# Substitutions in a nanobody designed against AriR

The target is the two-component-system connector protein AriR from Gammaproteobacteria.

Target sequence: MHQQPDIYARLQDTALSDYFRNAGDKLVDESAVMSLAINSILQSEGHLNNKAIILWLIQALETTDDVVTADVIRKTLEIVVGYTMDDI

Starting nanobody, numbered sequentially along the chain: QLQLVESGGGLVQAGGSLRLSCTASGSTYYMGWFRQGPGKEREFVASILVRFGLAYYVDSVKGRFTISRDNAKNTLYLQMNSLKSEDTAVYYCAADDDEGSFTFDHWGKGTRVTVSS

In silico complex, binder last:
Amino acid sequence: MHQQPDIYARLQDTALSDYFRNAGDKLVDESAVMSLAINSILQSEGHLNNKAIILWLIQALETTDDVVTADVIRKTLEIVVGYTMDDI
Amino acid sequence: QLQLVESGGGLVQAGGSLRLSCTASGSTYYMGWFRQGPGKEREFVASILVRFGLAYYVDSVKGRFTISRDNAKNTLYLQMNSLKSEDTAVYYCAADDDEGSFTFDHWGKGTRVTVSS
């Protein structure tokens, strides 16, 4: 494990990474969930991409029974889906 | 200067249980457990987002280990059940800083767990 200050640098989707990197205090909770997803995928040696993050968030949502936590996961998922379903 | 102090390690027979503790001296957002077995590289075990209690586990410990946190005591736990000899290791507590790096910037000195067959 390397100590790195910017976990979003590992995403190939630069628009998504910039969105979270520059969100400031507007997305504090969603950024925390996103960071866990990224770290978890990297720890499992999976490919880090938007689809992997979406799957991880869906699984986390399915196993979460706390309403506040589920809402944060859902908001994070909506953001990632938005960048993944980009139109031409 | 965040300090992390682990405890709860010891000798236990295979199939047994142990609970490890890690007390943090300050605020953290992201904590985890790592371990290093004899002659092996340090490996990830489990992590938790402090605020939400949302956890992630390496596949080899799923269903056997549970990470949790007592926010009032600023203490992280690892409940280890159904222990196997391959779980023998020094277990390290790790955490980010209070600025929310979500990286493992701070480390404890470790607590030894030996699982005998």

All structures and binding effects described here are computed, not measured.

1. The first variant carries E99Y in the binder's third complementarity-determining loop (CDR3), where Glu99 has no steady contact with the target. It underperforms the starting design in silico. The complex cannot be placed with confidence, so contacts offer no explanation, and the starting sequence remains the working design.

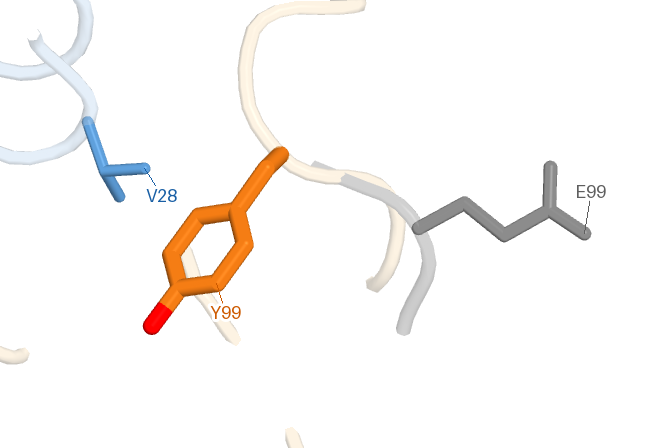
E99Y laid onto the earlier pose near target Val28, with the old side chain gray, the new one orange and the target blue. The close-ups each come from a single predicted structure, whose polar contacts are dashed; a bond that most other predictions lack is treated as absent in the text.

2. L49I and F102M are introduced together. Binder Leu49, in CDR2, rests against target Ala32, Val33 and Leu36, while Phe102, in CDR3, touches target Ala32 and Ser35 and forms a backbone hydrogen bond with Asn39. The modelled interface deteriorates, and no reliable pose emerges. Either the branching of isoleucine or the loss of the aromatic ring could disturb packing.

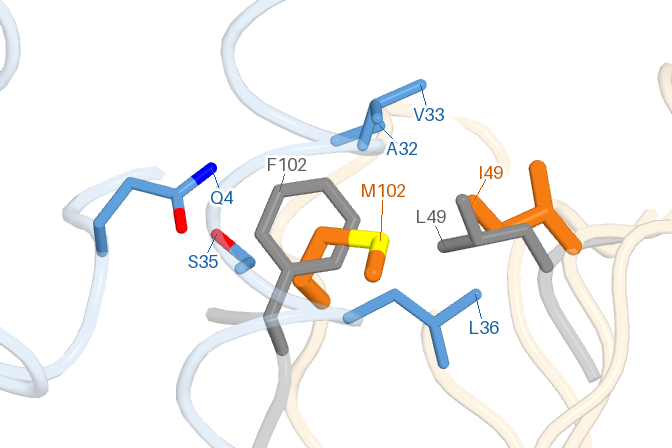
F102M and L49I with target Gln4, Ala32, Val33, Ser35 and Leu36.

3. L54V and F104L shrink two hydrophobic side chains. Binder Leu54 lies against target Leu36 and Ile73, whereas binder Phe104 has no persistent target contact. The variant underperforms by a wide margin in silico, and its pose is uncertain. Valine may be too short for the hydrophobic patch, or Phe104 may support CDR3; the effects cannot be separated.

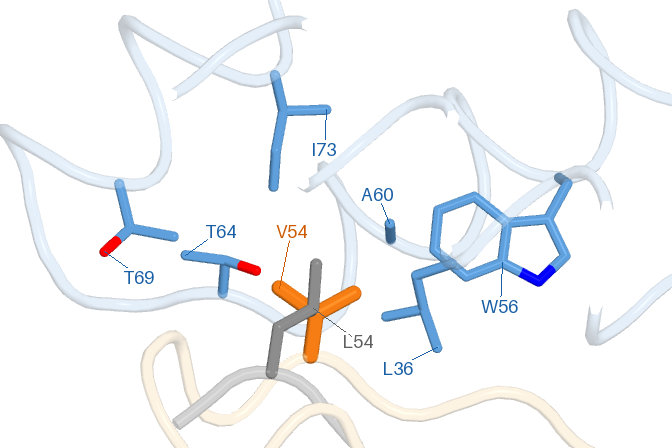
L54V with target Leu36, Trp56, Ala60, Thr64, Thr69 and Ile73.

4. Y29K and Y30I replace adjacent tyrosines in CDR1. Binder Tyr29 makes no steady target contact, and Tyr30 meets target Leu36 and Asn39. The modelled interface improves greatly, and both substitutions enter the working design. Ile30 keeps the same partners, Lys29 finds none, and binder Phe104 now reaches target Gln43. A compact aliphatic group may fit better beside target Leu36, although neither substitution can be credited alone.

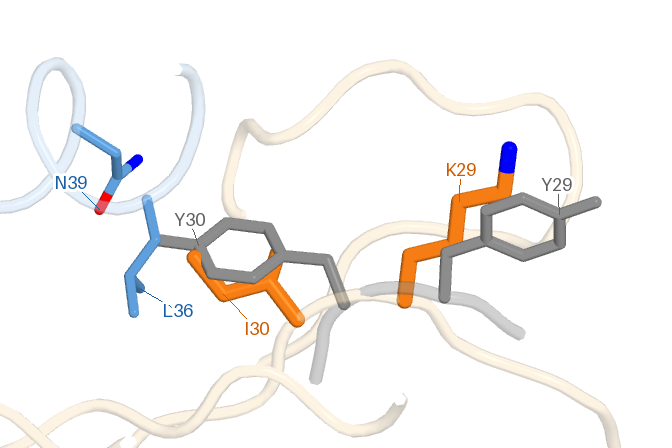
Y30I and Y29K with target Leu36 and Asn39.

5. G100S adds a small polar side chain at binder Gly100, a CDR3 residue without a regular target partner. The modelled interface is essentially unchanged, and the substitution is not kept. Ser100 only grazes target Gln4 and Pro5, and binder Phe44 gains contact with target Ser44, additions that seem too peripheral to matter.

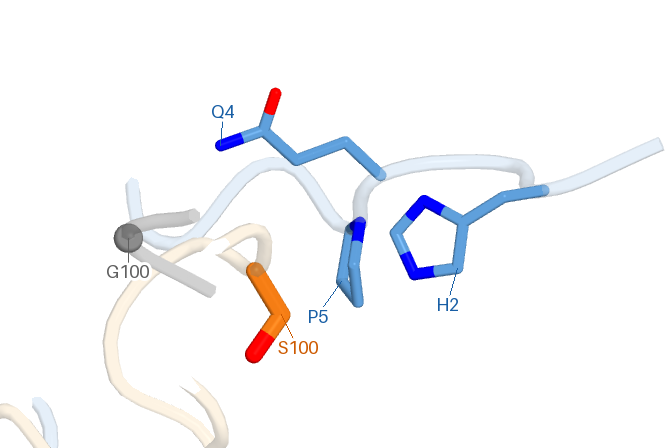
G100S with target His2, Gln4 and Pro5.

6. S47W places a large aromatic residue at the edge of CDR2, where binder Ser47 only brushes target Leu36 and Ser40. This variant outperforms the working design in silico and replaces it. Trp47 lies across target Asn39, Ser40 and Gln43 and hydrogen-bonds to Ser40, suggesting that the indole fills unused space while suiting a polar helix face. The pose also shifts. Binder Glu99 gains a backbone hydrogen bond to target Ser35, binder Phe102 takes over from Ile30 against target Leu36 and Asn39, and binder Leu49 leaves target Val33.

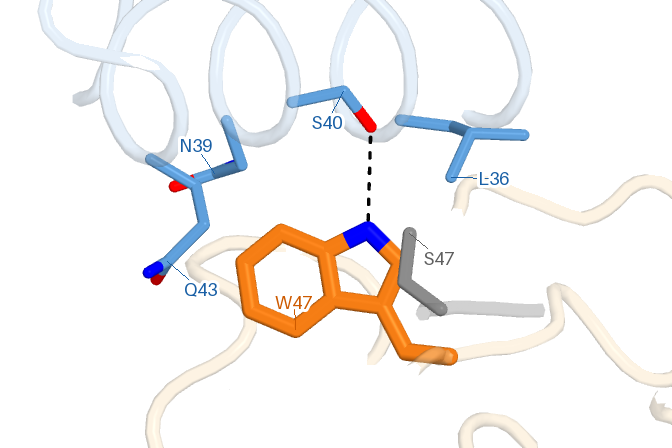
S47W with target Leu36, Asn39, Ser40 and Gln43.

7. E99Y is tested in the new background, where binder Glu99 has its backbone hydrogen bond to target Ser35. In silico the variant is level with the working design, which stays. Tyr99 retains the bond and touches target Ala32, binder Leu49 regains target Val33, and binder Gly100 forms a backbone hydrogen bond with target Asn39. Extra contacts thus need not strengthen predicted binding, and comparison with variant 1 shows that a substitution's effect can depend on its background.

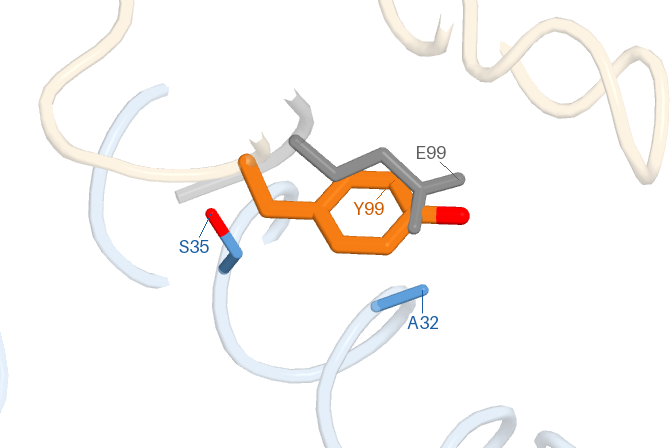
E99Y with target Ala32 and Ser35.

8. F102S exchanges the ring of binder Phe102, which covers target Ser35, Leu36 and Asn39, for a hydroxyl group. The modelled interface deteriorates sharply. No dependable pose is found, probably because serine cannot supply the broad nonpolar surface that the ring lays against this helix.

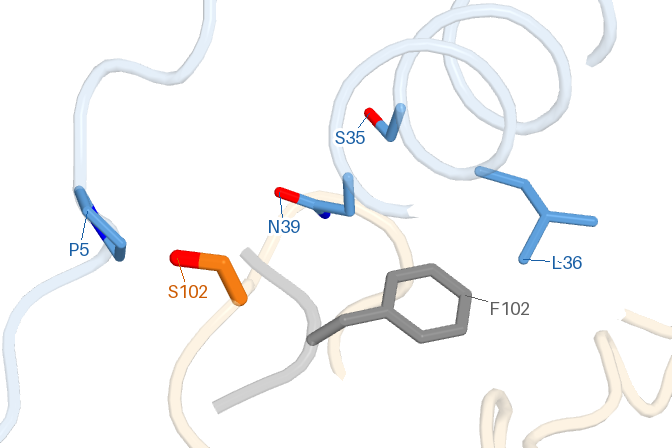
F102S with target Pro5, Ser35, Leu36 and Asn39.

9. D96L puts a hydrophobic residue at the base of CDR3, where binder Asp96 has no steady target contact. The variant underperforms heavily in silico. Leu96 scarcely reaches target Asn39. Binder Ile30 and Trp47 gain contact with target Leu36, and binder Leu49 with target Val33, but binder Glu99 loses its bond to target Ser35 and binder Phe102 leaves target Leu36. Aspartate may therefore help shape the loop that presents these residues.

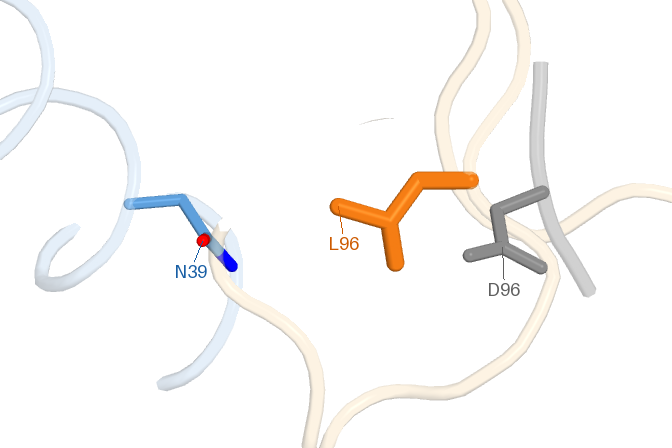
D96L near target Asn39, with the old binder laid onto the new pose.

10. T103E adds a negative charge at binder Thr103, a CDR3 residue that does not consistently touch the target. Computed performance stays about the same, and threonine is retained. Glu103 also lacks a target partner, as expected if the position faces solvent.

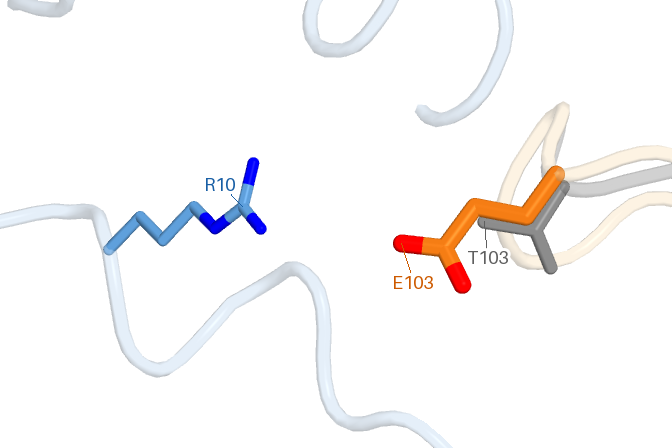
T103E with target Arg10.

11. R51K is combined with F102S. Binder Arg51, in CDR2, forms a salt bridge with target Asp29, and binder Phe102 rests on target Ser35, Leu36 and Asn39. A large deterioration of the modelled interface follows, leaving no trustworthy pose. F102S does this alone in variant 8, so the result says little about lysine.

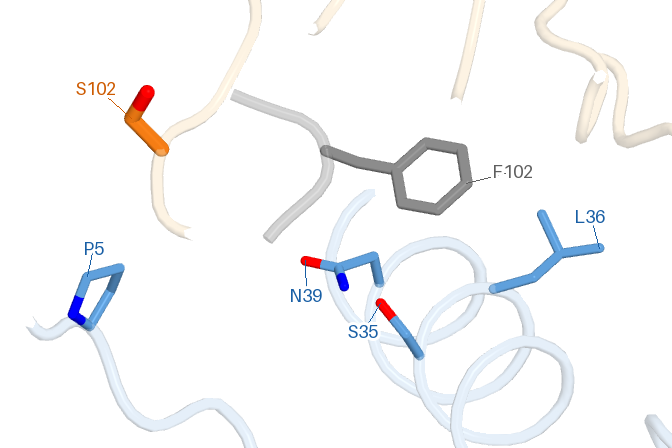
F102S laid onto the earlier pose, with target Pro5, Ser35, Leu36 and Asn39.

12. R51K is next paired with D96L, changing the binder's salt-bridge partner for target Asp29 and its noncontacting Asp96. The pair strongly underperforms in silico. Lys51 keeps the bridge, and Leu96 has no steady target contact. Binder Trp47, Leu49 and Leu54 gain target Leu36, Val33 and Trp56, respectively, while binder Phe52, Ser101 and Phe102 lose target Val33, Pro5 and Leu36. The resemblance to variant 9 points to D96L as the likely cause.

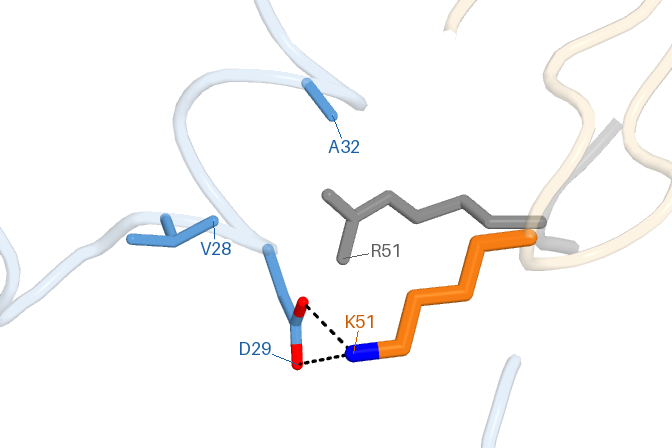
R51K with target Val28, Asp29 and Ala32.

13. D96L and G100S both alter CDR3. Binder Asp96 has no regular target partner, while Gly100 in the current working design makes a backbone hydrogen bond to target Ser35. The modelled interface deteriorates severely, and the new contacts cannot be assigned reliably. The outcome again fits a structural role for Asp96.

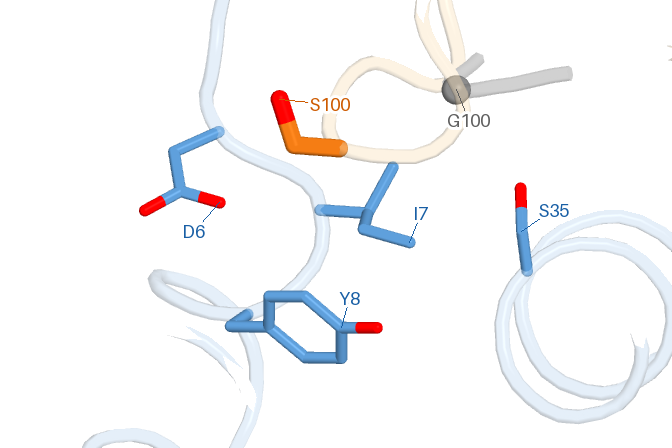
G100S with target Asp6, Ile7, Tyr8 and Ser35.

14. G100S alone modifies the binder glycine whose backbone bonds to target Ser35. The variant roughly matches the working design in silico and is not adopted. Ser100 preserves the bond, which needs no particular side chain, and binder Glu99 adds contact with target Ala32. This tolerance implicates D96L in variant 13.

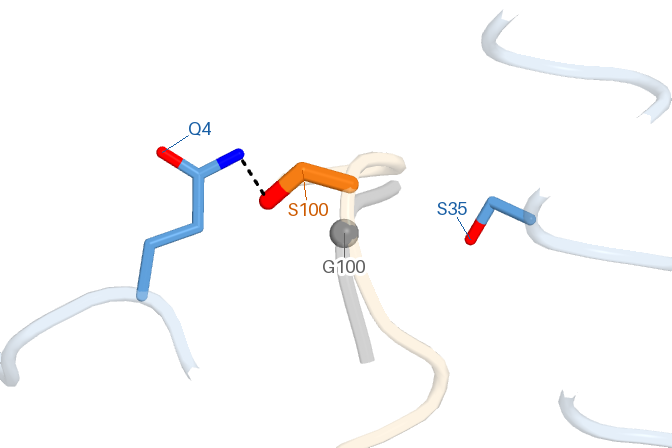
G100S with target Gln4 and Ser35.

15. R51K alone shortens the basic binder side chain paired with target Asp29. The modelled interface holds steady, and the working design keeps arginine. Lys51 maintains the salt bridge, and binder Leu49 picks up target Val33. Either positively charged group appears adequate here, making lysine an unlikely source of the losses in variants 11 and 12.

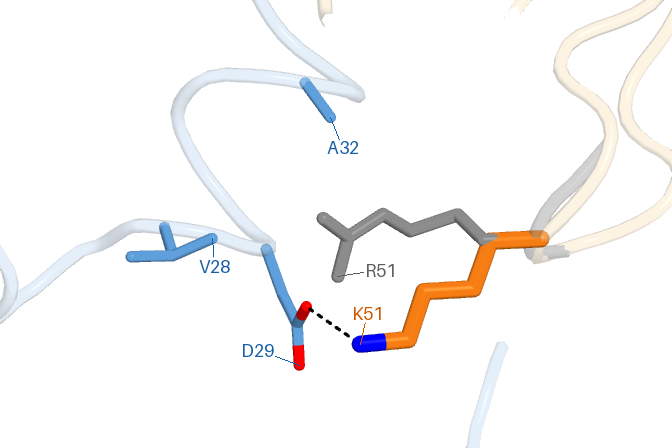
R51K with target Val28, Asp29 and Ala32.

16. F102R introduces a long, charged side chain where binder Phe102 meets target Ser35, Leu36 and Asn39. In silico the variant underperforms markedly, with no well-defined pose. Size alone seems insufficient, since arginine is flexible and its charge is costly to bury beside a leucine.

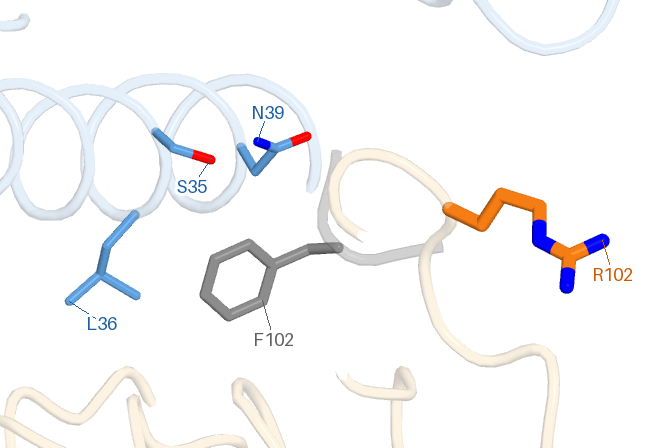
F102R laid onto the earlier pose, with target Ser35, Leu36 and Asn39.

17. F102V substitutes a smaller hydrophobic residue for the same binder ring over target Ser35, Leu36 and Asn39. The modelled interface deteriorates, though less than with serine or arginine. Val102 reaches only target Asn39, and binder Ser101 loses target Pro5. New contacts from binder Trp47 to target Leu36, and from binder Leu54 to target Val33 and Trp56, do not compensate. Nonpolar character probably helps, but valine lacks the ring's reach.

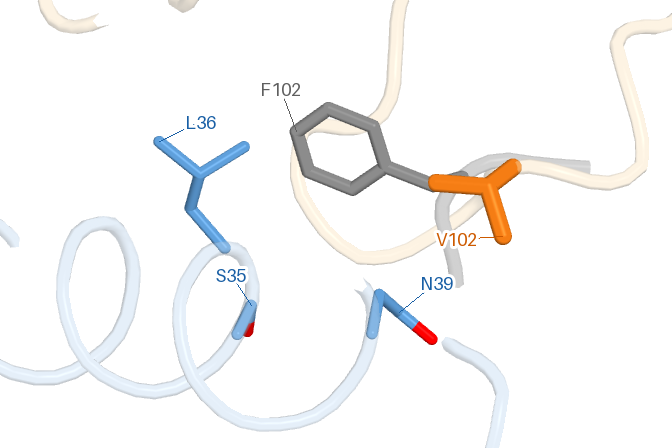
F102V with target Ser35, Leu36 and Asn39.

18. E99Y accompanies F102S, changing the binder glutamate that bonds through its backbone to target Ser35 and the phenylalanine lying on target Ser35, Leu36 and Asn39. The combination underperforms greatly in silico. Tyr99 keeps the bond and rests against target Ala32 and Ser35, but Ser102 only skims target Ile7 and Asn39, and binder Ser101 loses target Pro5. Binder Trp47 gains target Leu36, and binder Phe52 adds a backbone hydrogen bond to target Thr69. These gains apparently cannot replace the ring at position 102.

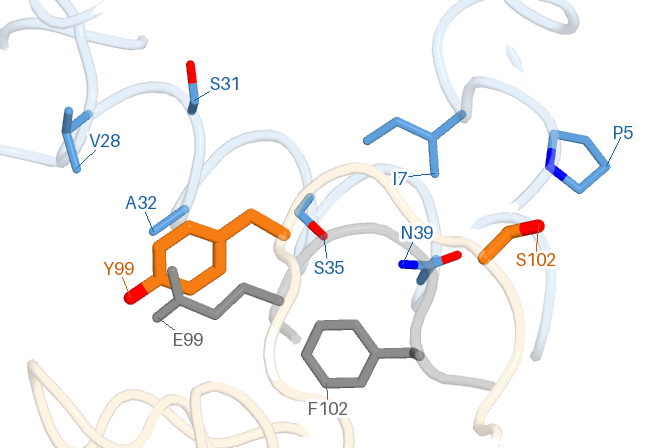
E99Y and F102S with target Pro5, Ile7, Val28, Ser31, Ala32, Ser35 and Asn39.

The best design overall is variant 6, carrying Y29K, Y30I and S47W. It far outperforms the starting nanobody in silico, and its interface is predicted with moderate confidence.

Final sequence: QLQLVESGGGLVQAGGSLRLSCTASGSTKIMGWFRQGPGKEREFVAWILVRFGLAYYVDSVKGRFTISRDNAKNTLYLQMNSLKSEDTAVYYCAADDDEGSFTFDHWGKGTRVTVSS

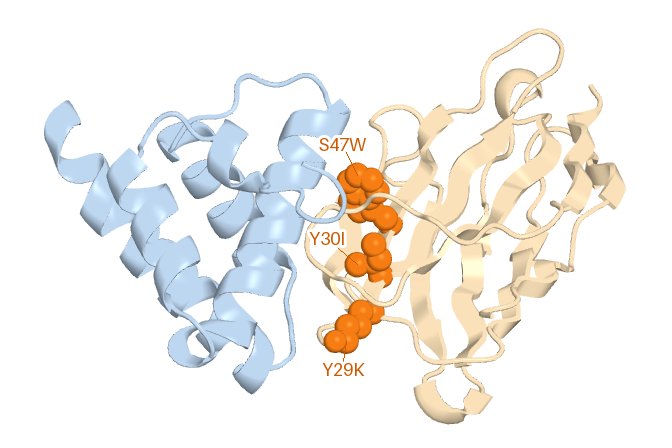
The final complex, with the target pale blue, the binder pale orange and the side chains changed by Y29K, Y30I and S47W as orange spheres.

The predictions favor a binder that covers the AriR helix from Asp29 to Gln43 with aromatic and aliphatic side chains. Phenylalanine is the best residue tested at binder position 102, over target Ser35, Leu36 and Asn39. Tryptophan at binder position 47 combines packing with a hydrogen bond to target Ser40. Binder Lys29 and Ile30 are favored as a pair, although neither contacts the target steadily in the final model. At binder position 51, either arginine or lysine serves opposite target Asp29.

Binder Leu49, Phe52 and Leu54 cover a largely hydrophobic target patch comprising Ala32, Val33, Leu36, Thr69, Val72 and Ile73. Binder Phe44 meets target Gln43, and binder Tyr56 meets target Ser40, Ser44 and Trp56. None of these binder residues is varied alone, so their importance is inferred mainly from contacts. In the final background, binder positions 99 and 100 bond through the backbone and tolerate tyrosine and serine, respectively, while position 103 tolerates glutamate, all without predicted gain.

The predictions disfavor serine, arginine or valine at binder position 102, as well as the pairs L49I with F102M and L54V with F104L. They also strongly disfavor leucine in place of binder Asp96, a residue that appears to matter despite making no steady contact with the target.